The starting design is an antibody Fv modelled against a mostly helical face of the bacterial ribosome-associated translation inhibitor RaiA. All structures and binding outcomes described here are computed, not measured.

Target sequence: MQVPLEITFRGLPHSDAVEGKIREKTAKLEQLCDSIISCKVVVEAEHHHQHQGNLFHVRIDLSVPQKQIVVSRDHHDKQAHEDVYVALRDAFDAAKRQLEAYIHR

Starting design: VH: QVQLVQSGAEVKKPGSSVKVSCKASGGTFGNLYIHWVRQAPGQGLEWMGEILARKNVADYNQRFKGRVTITADESTSTAYMELSSLRSEDTAVYYCARLYRSGPYYFLDIWGQGTLVTVSS VL: DIVMTQTPLSLSVTPGQPASISCRSSQSLLESDGSNFLHWYLQKPGQSPQLLIYEASNRASGVPDRFSGSGSGTDFTLKISRVEAEDVGVYYCMQTFSWPYTFGQGTKLEIK

Predicted structure:
Amino acid sequence: MQVPLEITFRGLPHSDAVEGKIREKTAKLEQLCDSIISCKVVVEAEHHHQHQGNLFHVRIDLSVPQKQIVVSRDHHDKQAHEDVYVALRDAFDAAKRQLEAYIHR
Amino acid sequence: QVQLVQSGAEVKKPGSSVKVSCKASGGTFGNLYIHWVRQAPGQGLEWMGEILARKNVADYNQRFKGRVTITADESTSTAYMELSSLRSEDTAVYYCARLYRSGPYYFLDIWGQGTLVTVSS
Amino acid sequence: DIVMTQTPLSLSVTPGQPASISCRSSQSLLESDGSNFLHWYLQKPGQSPQLLIYEASNRASGVPDRFSGSGSGTDFTLKISRVEAEDVGVYYCMQTFSWPYTFGQGTKLEIK
């Protein structure tokens, strides 16, 4: 990992497995773009219903020259998920799309 | 305008490999994402993976992980899809397609003519 | 994987009559910027798929205005206001929201 990466967990304990997946996906973004300045990822768990478990939200901030790419998945969207790995996949795929648009502008 | 021209039909035995080519013309190759989609006879479409040609960076649908390799040769403006350990279920038409991406737009707009691969003993 | 479900799977239409095809996804395809990453393709007999509608409702270049797309989130519809003989083939919806990208099963449109 050559790009500064900050990972924050809110509303859930730190998870080495989740962190490892985040690092793997960030490394994929680095393969696409050599000019990423920094990456910030926030994983948040919120209690949606007492008996349904947590909903997970992922925010990604990619700093690139002259632009900040921001992907946010909040629980007010139908995209909030009970599976943190699905929330990660969806957020990183959105980040990839925006990064690709930036590269080929 | 970009055109995608694929290699010809192939007949293969189970357990062997096939490598299908997709040549881009009429535009810049290095800016292209090339996607691979297959269609078994009488069946629907199944997405296999993609490659960013300029960087030779490929990603795969997990159901093909370990059997599919996607590569690109910038000098010939050609992308390749290689599928190994072939089974009869791999009999299909294999398409390459260009990903259009601009602003919020993200979809496959130009498709090759397709390559029939038949796997039979 | 996001499952894309089309209905009907087969459609037989008298020329000049309307047709409607539904596509439902197992999760929302709506991005935070309001874009829906859902696209419609037509595969005419013996041909490669061709793009009809991108991002739920935008007609691709050269597509007649009798084709229209609508819907958001998980429910999408392709409509043909007046079916013509050249419209025969198989219609697919496709999502490009999340990996792996997936297609609906296809809807075969035939002329009575």

Numbering is sequential along each chain. Binder residues are marked VH or VL, and the others belong to the target.

VH Tyr33 and VH Tyr106 hydrogen-bond to Glu100, while VH Arg101 lies against Glu100 and His104. VH Glu50, VH Lys55 and VH Asp59 form salt bridges with Lys96, Asp34 and Lys28, respectively. Target Arg97 is surrounded by VH Tyr106, VL Phe37, the backbone of VL Phe97 and VL Glu31, which also pairs with Arg73. VL Gln27, VL Ser98 and the backbone of VL Trp99 add hydrogen bonds along Arg89, Asp90 and Asp93.

## Mutant 1: VH 106 and VL 37

Mutating VH Tyr106 to Lys and VL Phe37 to Glu ranks far below the starting design. Both aromatic rings rest against Arg97 beforehand, and the tyrosine also bonds to Glu100. The mutant cannot be placed reliably, but flexible charged side chains may be poor substitutes for flat surfaces beside an arginine.

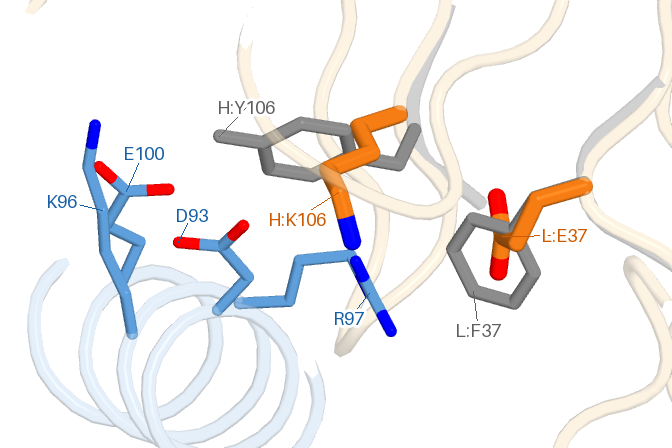
VH Tyr106 to Lys and VL Phe37 to Glu, overlaid on the earlier pose near Arg97 and Glu100, with old side chains gray, new ones orange and target residues blue. These views use one predicted model apiece and draw its polar contacts as dashes; the text follows the consensus of the predictions, so the two can differ.

## Mutant 2: VH 103

VH Gly103 to Asp is predicted to bind more tightly and becomes the working design. The glycine only grazes Ala101, and the aspartate grazes Gln98 as well. Elsewhere, VH Arg54 and VH Arg101 gain hydrogen bonds to the backbones of Ile103 and Glu100, respectively, while VH Asp59 loses its packing against Lys28. The benefit may therefore be indirect, perhaps from a less flexible loop.

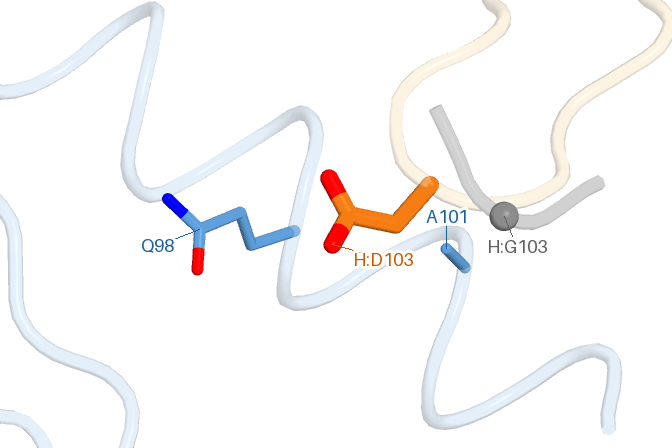
VH Gly103 to Asp, beside Gln98 and Ala101.

## Mutant 3: VH 101

The calculation strongly disfavors VH Arg101 to Lys. The arginine lies against Glu100 and His104 and bonds to the Glu100 backbone, whereas lysine hardly reaches His104. The bond from VH Arg54 to Ile103 also disappears. Positive charge alone does not appear to be what this position needs.

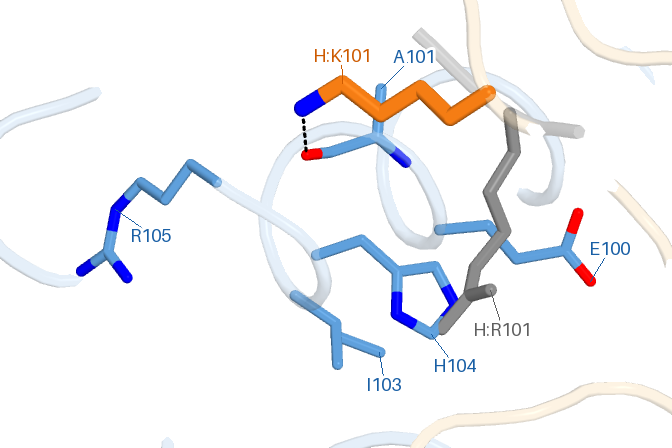
VH Arg101 to Lys, near Glu100, Ile103 and His104.

## Mutant 4: VH 54 and VL 37

Together, VH Arg54 to Lys and VL Phe37 to Leu are expected to hurt. Leucine still meets Arg97, but lysine gives up the bond to the Ile103 backbone. Hydrogen bonds from VH Arg101 to Glu100 and from the VL Thr96 backbone to Arg97 are also lost. New contacts, including VH Asn31 with His104, apparently do not compensate, and either mutation could be responsible.

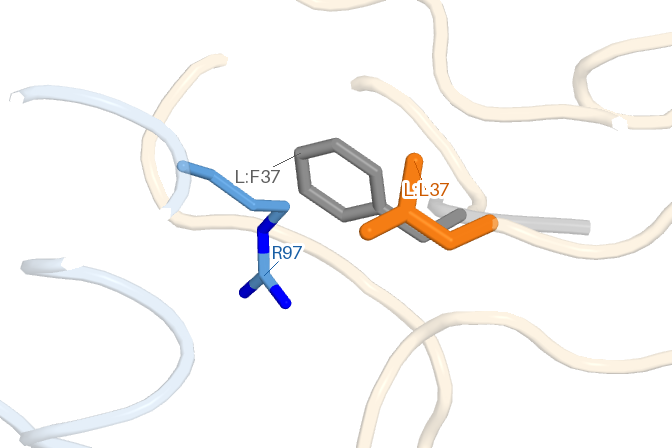
VL Phe37 to Leu, beside Arg97.

## Mutant 5: VH 50 and VH 101

With VH Glu50 to Arg and VH Arg101 to Phe, predicted binding is much weaker, and no dependable pose emerges. The glutamate sits near the like-charged Glu100 but pairs with Lys96, so reversing its charge may trade one repulsion for another. Phenylalanine also lacks the side-chain donors needed to bond to the Glu100 backbone.

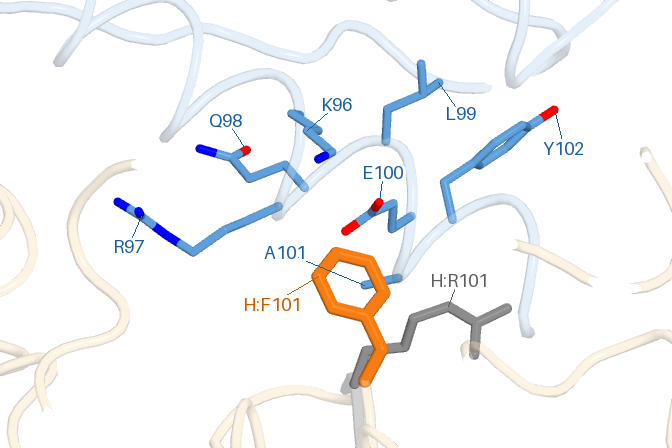
VH Arg101 to Phe, overlaid on the earlier pose near target Arg97, Glu100 and Ala101.

## Mutant 6: VH 99

VH Leu99 to Arg ranks far lower than the working design. The leucine makes only glancing contact with Glu100, and the mutant's placement is uncertain, so contacts do not explain the drop. A long charged side chain may fit poorly at the base of this loop, even with an acid nearby.

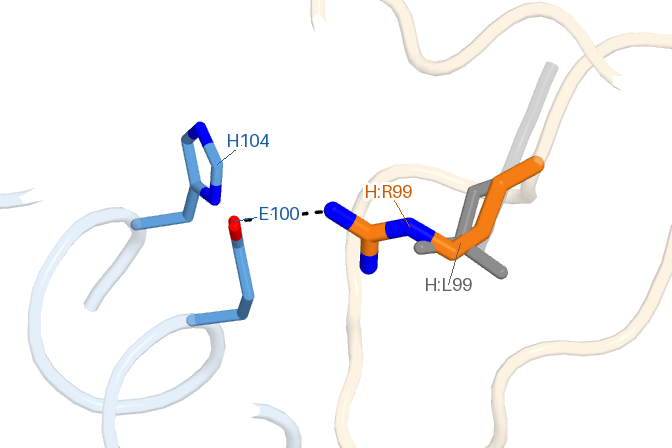
VH Leu99 to Arg, with Glu100 and His104.

## Mutant 7: VH 101 and VL 98

Pairing VH Arg101 to Tyr with VL Ser98 to His is heavily disfavored by the calculation. The arginine engages Glu100 and His104, while the serine sits against Arg89 and bonds to Asp90. Rings could crowd either site, but without a trustworthy pose the cause stays open.

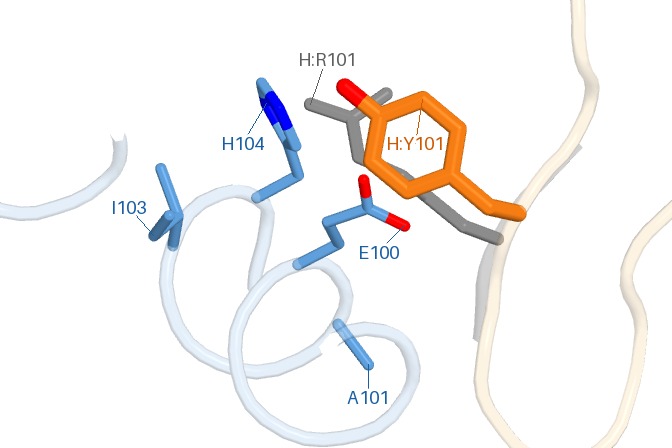
VH Arg101 to Tyr, with Glu100, Ile103 and His104.

## Mutant 8: VH 55

VH Lys55 to Asp is predicted to bind far more weakly. The lysine lies along Leu32 and forms a salt bridge with Asp34. Although the mutant has no settled pose, a short acid would plausibly lose that packing and repel its former partner.

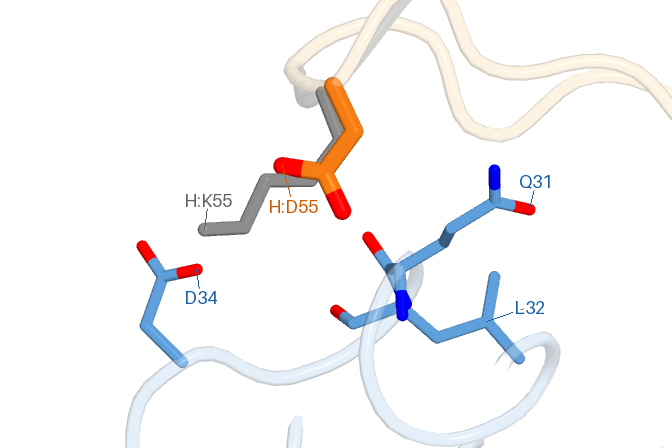
VH Lys55 to Asp, overlaid on the earlier pose near Gln31, Leu32 and Asp34.

## Mutant 9: VL 37 and VL 97

Changing VL Phe37 to Val and VL Phe97 to Asp is expected to hurt badly. The first ring covers Arg97, and the second rests against Arg73 and Asp90. The new contacts cannot be assigned, but lost aromatic surface and an added acid near Asp90 are both plausible costs.

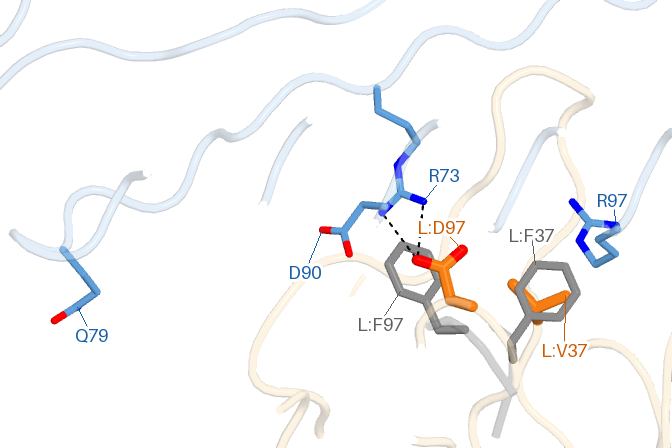
VL Phe97 to Asp and VL Phe37 to Val, with Arg73, Asp90 and Arg97.

## Mutant 10: VL 28 and VL 31

The mutant carrying VL Ser28 to Trp and VL Glu31 to His ranks much lower and has no convincing placement. The serine only skims Lys78, whereas the glutamate bridges Arg73 and Arg97. Removing that negative charge is a likely cause, though the bulky tryptophan may contribute.

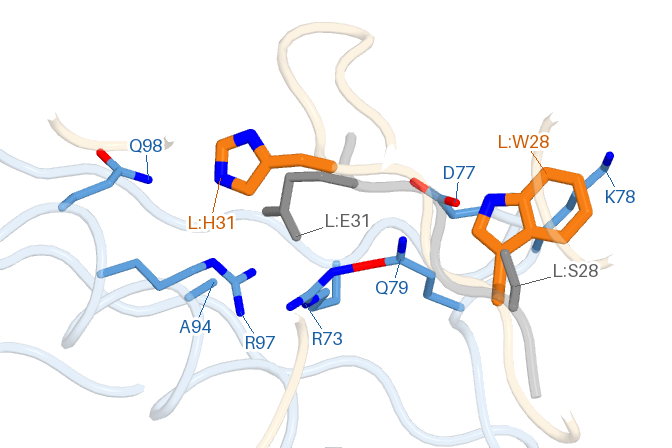
VL Glu31 to His and VL Ser28 to Trp, overlaid on the earlier pose near Arg73, Lys78 and Arg97.

## Mutant 11: VH 31 and VL 97

Predicted binding falls sharply with VH Asn31 to Ile and VL Phe97 to Leu. The asparagine just reaches His104, and the phenylalanine meets Arg73 and Asp90. Leucine may not reproduce the ring's flat surface, but the pose is unresolved and the two effects cannot be separated.

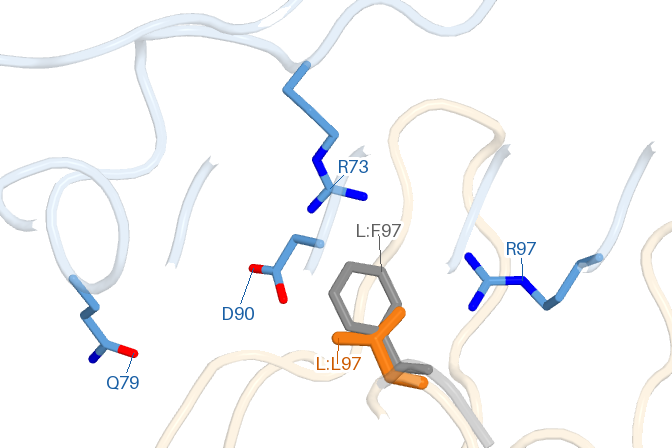
VL Phe97 to Leu, with Arg73, Asp90 and Arg97.

## Mutant 12: VH 101 and VL 37

VH Arg101 to Pro with VL Phe37 to Tyr is strongly disfavored by the calculation. Tyrosine preserves the packing against Arg97. Proline keeps contact with His104 but loses Glu100, and VH Arg54 lets go of Ile103. The visible losses lie in VH, suggesting that proline's constrained backbone suits the loop poorly, although a cost from the tyrosine is not excluded.

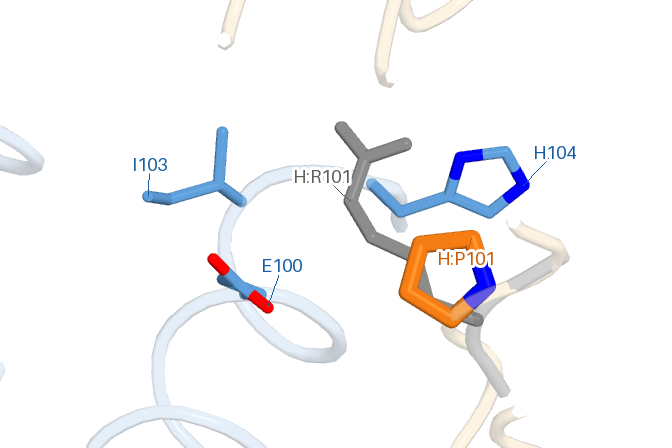
VH Arg101 to Pro, near Glu100, Ile103 and His104.

## Mutant 13: VH 31

VH Asn31 to Tyr ranks lower. A faint contact with His104 gives way to a faint one with Ile103, and VH Arg54 loses its bond to the Ile103 backbone. The larger side chain seems to disturb this edge of the interface while adding little.

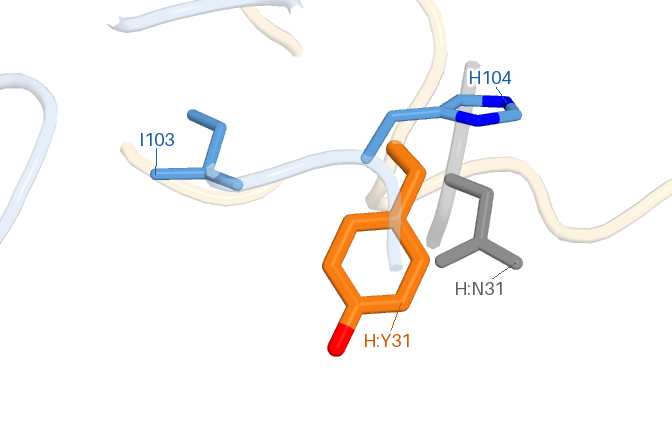
VH Asn31 to Tyr, near Ile103 and His104.

## Mutant 14: VH 33 and VH 99

Much weaker binding is predicted for VH Tyr33 to Arg with VH Leu99 to His. The tyrosine both touches and bonds to Glu100, which the leucine only brushes. Arginine could in principle pair with that acid, but no reliable pose shows what either new residue does.

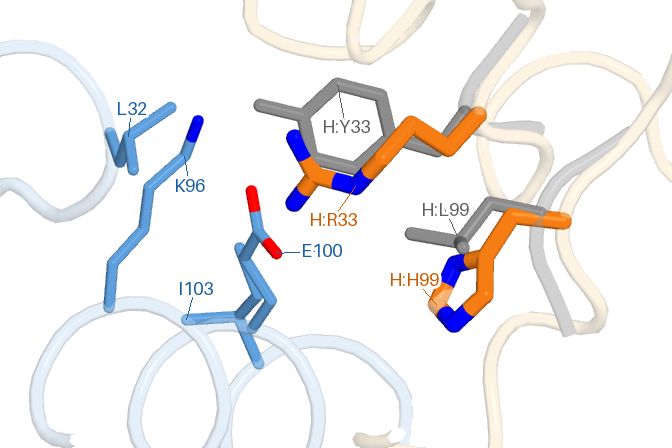
VH Tyr33 to Arg and VH Leu99 to His, overlaid on the earlier pose near Lys96, Glu100 and Ile103.

## Mutant 15: VH 33 and VH 101

VH Tyr33 to Phe with VH Arg101 to Ala is favored by the calculation, and both mutations join the working design. Phenylalanine gives up the hydrogen bond to Glu100 but lies against both Glu100 and Ile103. Alanine loses the arginine's hold on Glu100 and sits against target Ala101 and His104.

VH Leu52 now reaches Ile103 as VH Arg54 loses its bond there, and VL Ser98 trades packing against Arg89 for hydrogen bonds to Arg89 and Asp93. Closer nonpolar contact may outweigh the lost bonds, though neither mutation can take sole credit.

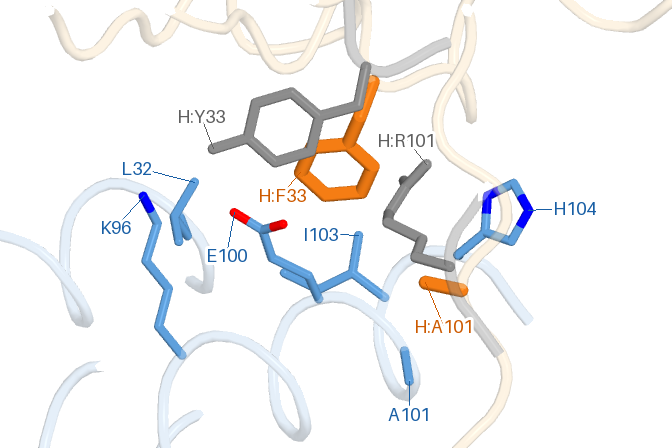
VH Arg101 to Ala and VH Tyr33 to Phe, near target Glu100, Ala101, Ile103 and His104.

## Mutant 16: VH 54 and VL 99

Combining VH Arg54 to Lys with VL Trp99 to Ser is expected to help, and both are carried forward. The arginine now only grazes Ile103, so little may be lost when lysine makes no lasting contact. Serine keeps the bond to Asp93, which comes from the binder's backbone and needs no ring. VH Val57 gains packing against Leu32 and VL Ser98 regains it against Arg89, while VH Leu52 leaves Ile103. These shifts do not clearly explain the gain.

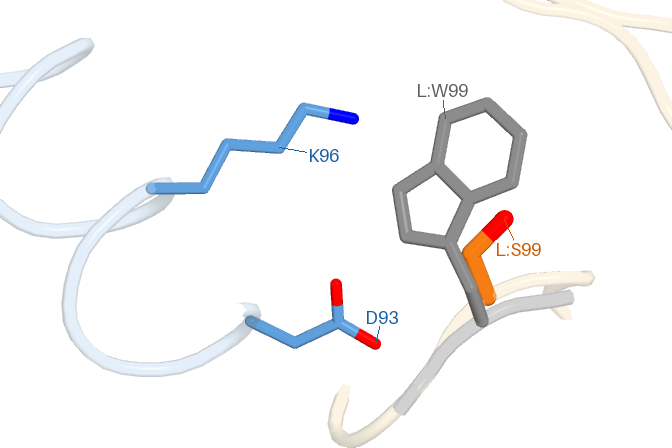
VL Trp99 to Ser, near Asp93 and Lys96.

## Mutant 17: VH 33 and VH 103

VH Phe33 to Arg with VH Asp103 to Gln ranks below the working design. Arginine adds a salt bridge to Glu100, and glutamine meets Gln98 more fully than aspartate does. However, the ring's contact with Ile103 is gone, and VH Ala101 no longer rests against target Ala101. That nonpolar packing may be worth more than the added charge pair.

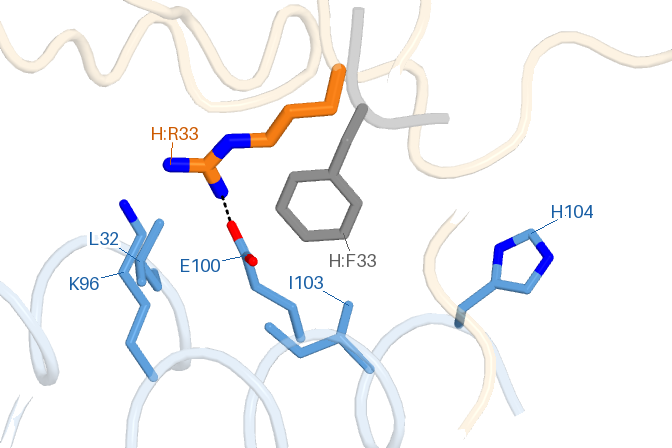
VH Phe33 to Arg, near Lys96, Glu100 and Ile103.

## The final design and what the predictions favor

Mutant 16 ranks highest, far above the starting design, and its interface is modelled with confidence. It carries Tyr33 to Phe, Arg54 to Lys, Arg101 to Ala and Gly103 to Asp in VH, and Trp99 to Ser in VL.

Final design: VH: QVQLVQSGAEVKKPGSSVKVSCKASGGTFGNLFIHWVRQAPGQGLEWMGEILAKKNVADYNQRFKGRVTITADESTSTAYMELSSLRSEDTAVYYCARLYASDPYYFLDIWGQGTLVTVSS VL: DIVMTQTPLSLSVTPGQPASISCRSSQSLLESDGSNFLHWYLQKPGQSPQLLIYEASNRASGVPDRFSGSGSGTDFTLKISRVEAEDVGVYYCMQTFSSPYTFGQGTKLEIK

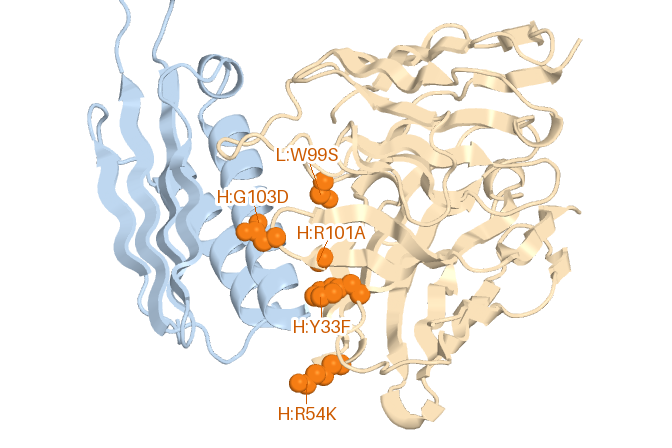
The final complex, with the target pale blue, the binder pale orange and side chains that differ from the start as orange spheres.

The predictions favor aromatic packing flanked by complementary charges. VH Tyr106 and VL Phe37 cover Arg97, and VL Phe97 lies against Asp90. VL Glu31 pairs with Arg73 and Arg97, VH Glu50 with Lys96, VH Asp59 with Lys28 and Lys96, and VH Lys55 with Asp34. VL Gln27, VL Ser98 and the VL Ser99 backbone supply hydrogen bonds from Arg89 to Asp93, while VH Leu52 and VH Val57 give Leu32 nonpolar partners.

Along target Glu100 to Ile103, the calculation prefers VH Phe33 together with the small VH Ala101, and aspartate over glycine at VH 103. The clearest things to avoid, each tested alone, are aspartate at VH 55, arginine at VH 99, lysine at VH 101 and, less severely, tyrosine at VH 31. Every mutant that replaces VH Tyr106, VL Phe37 or VL Phe97 also ranks lower, which argues for keeping those rings, although each such mutant carries two mutations.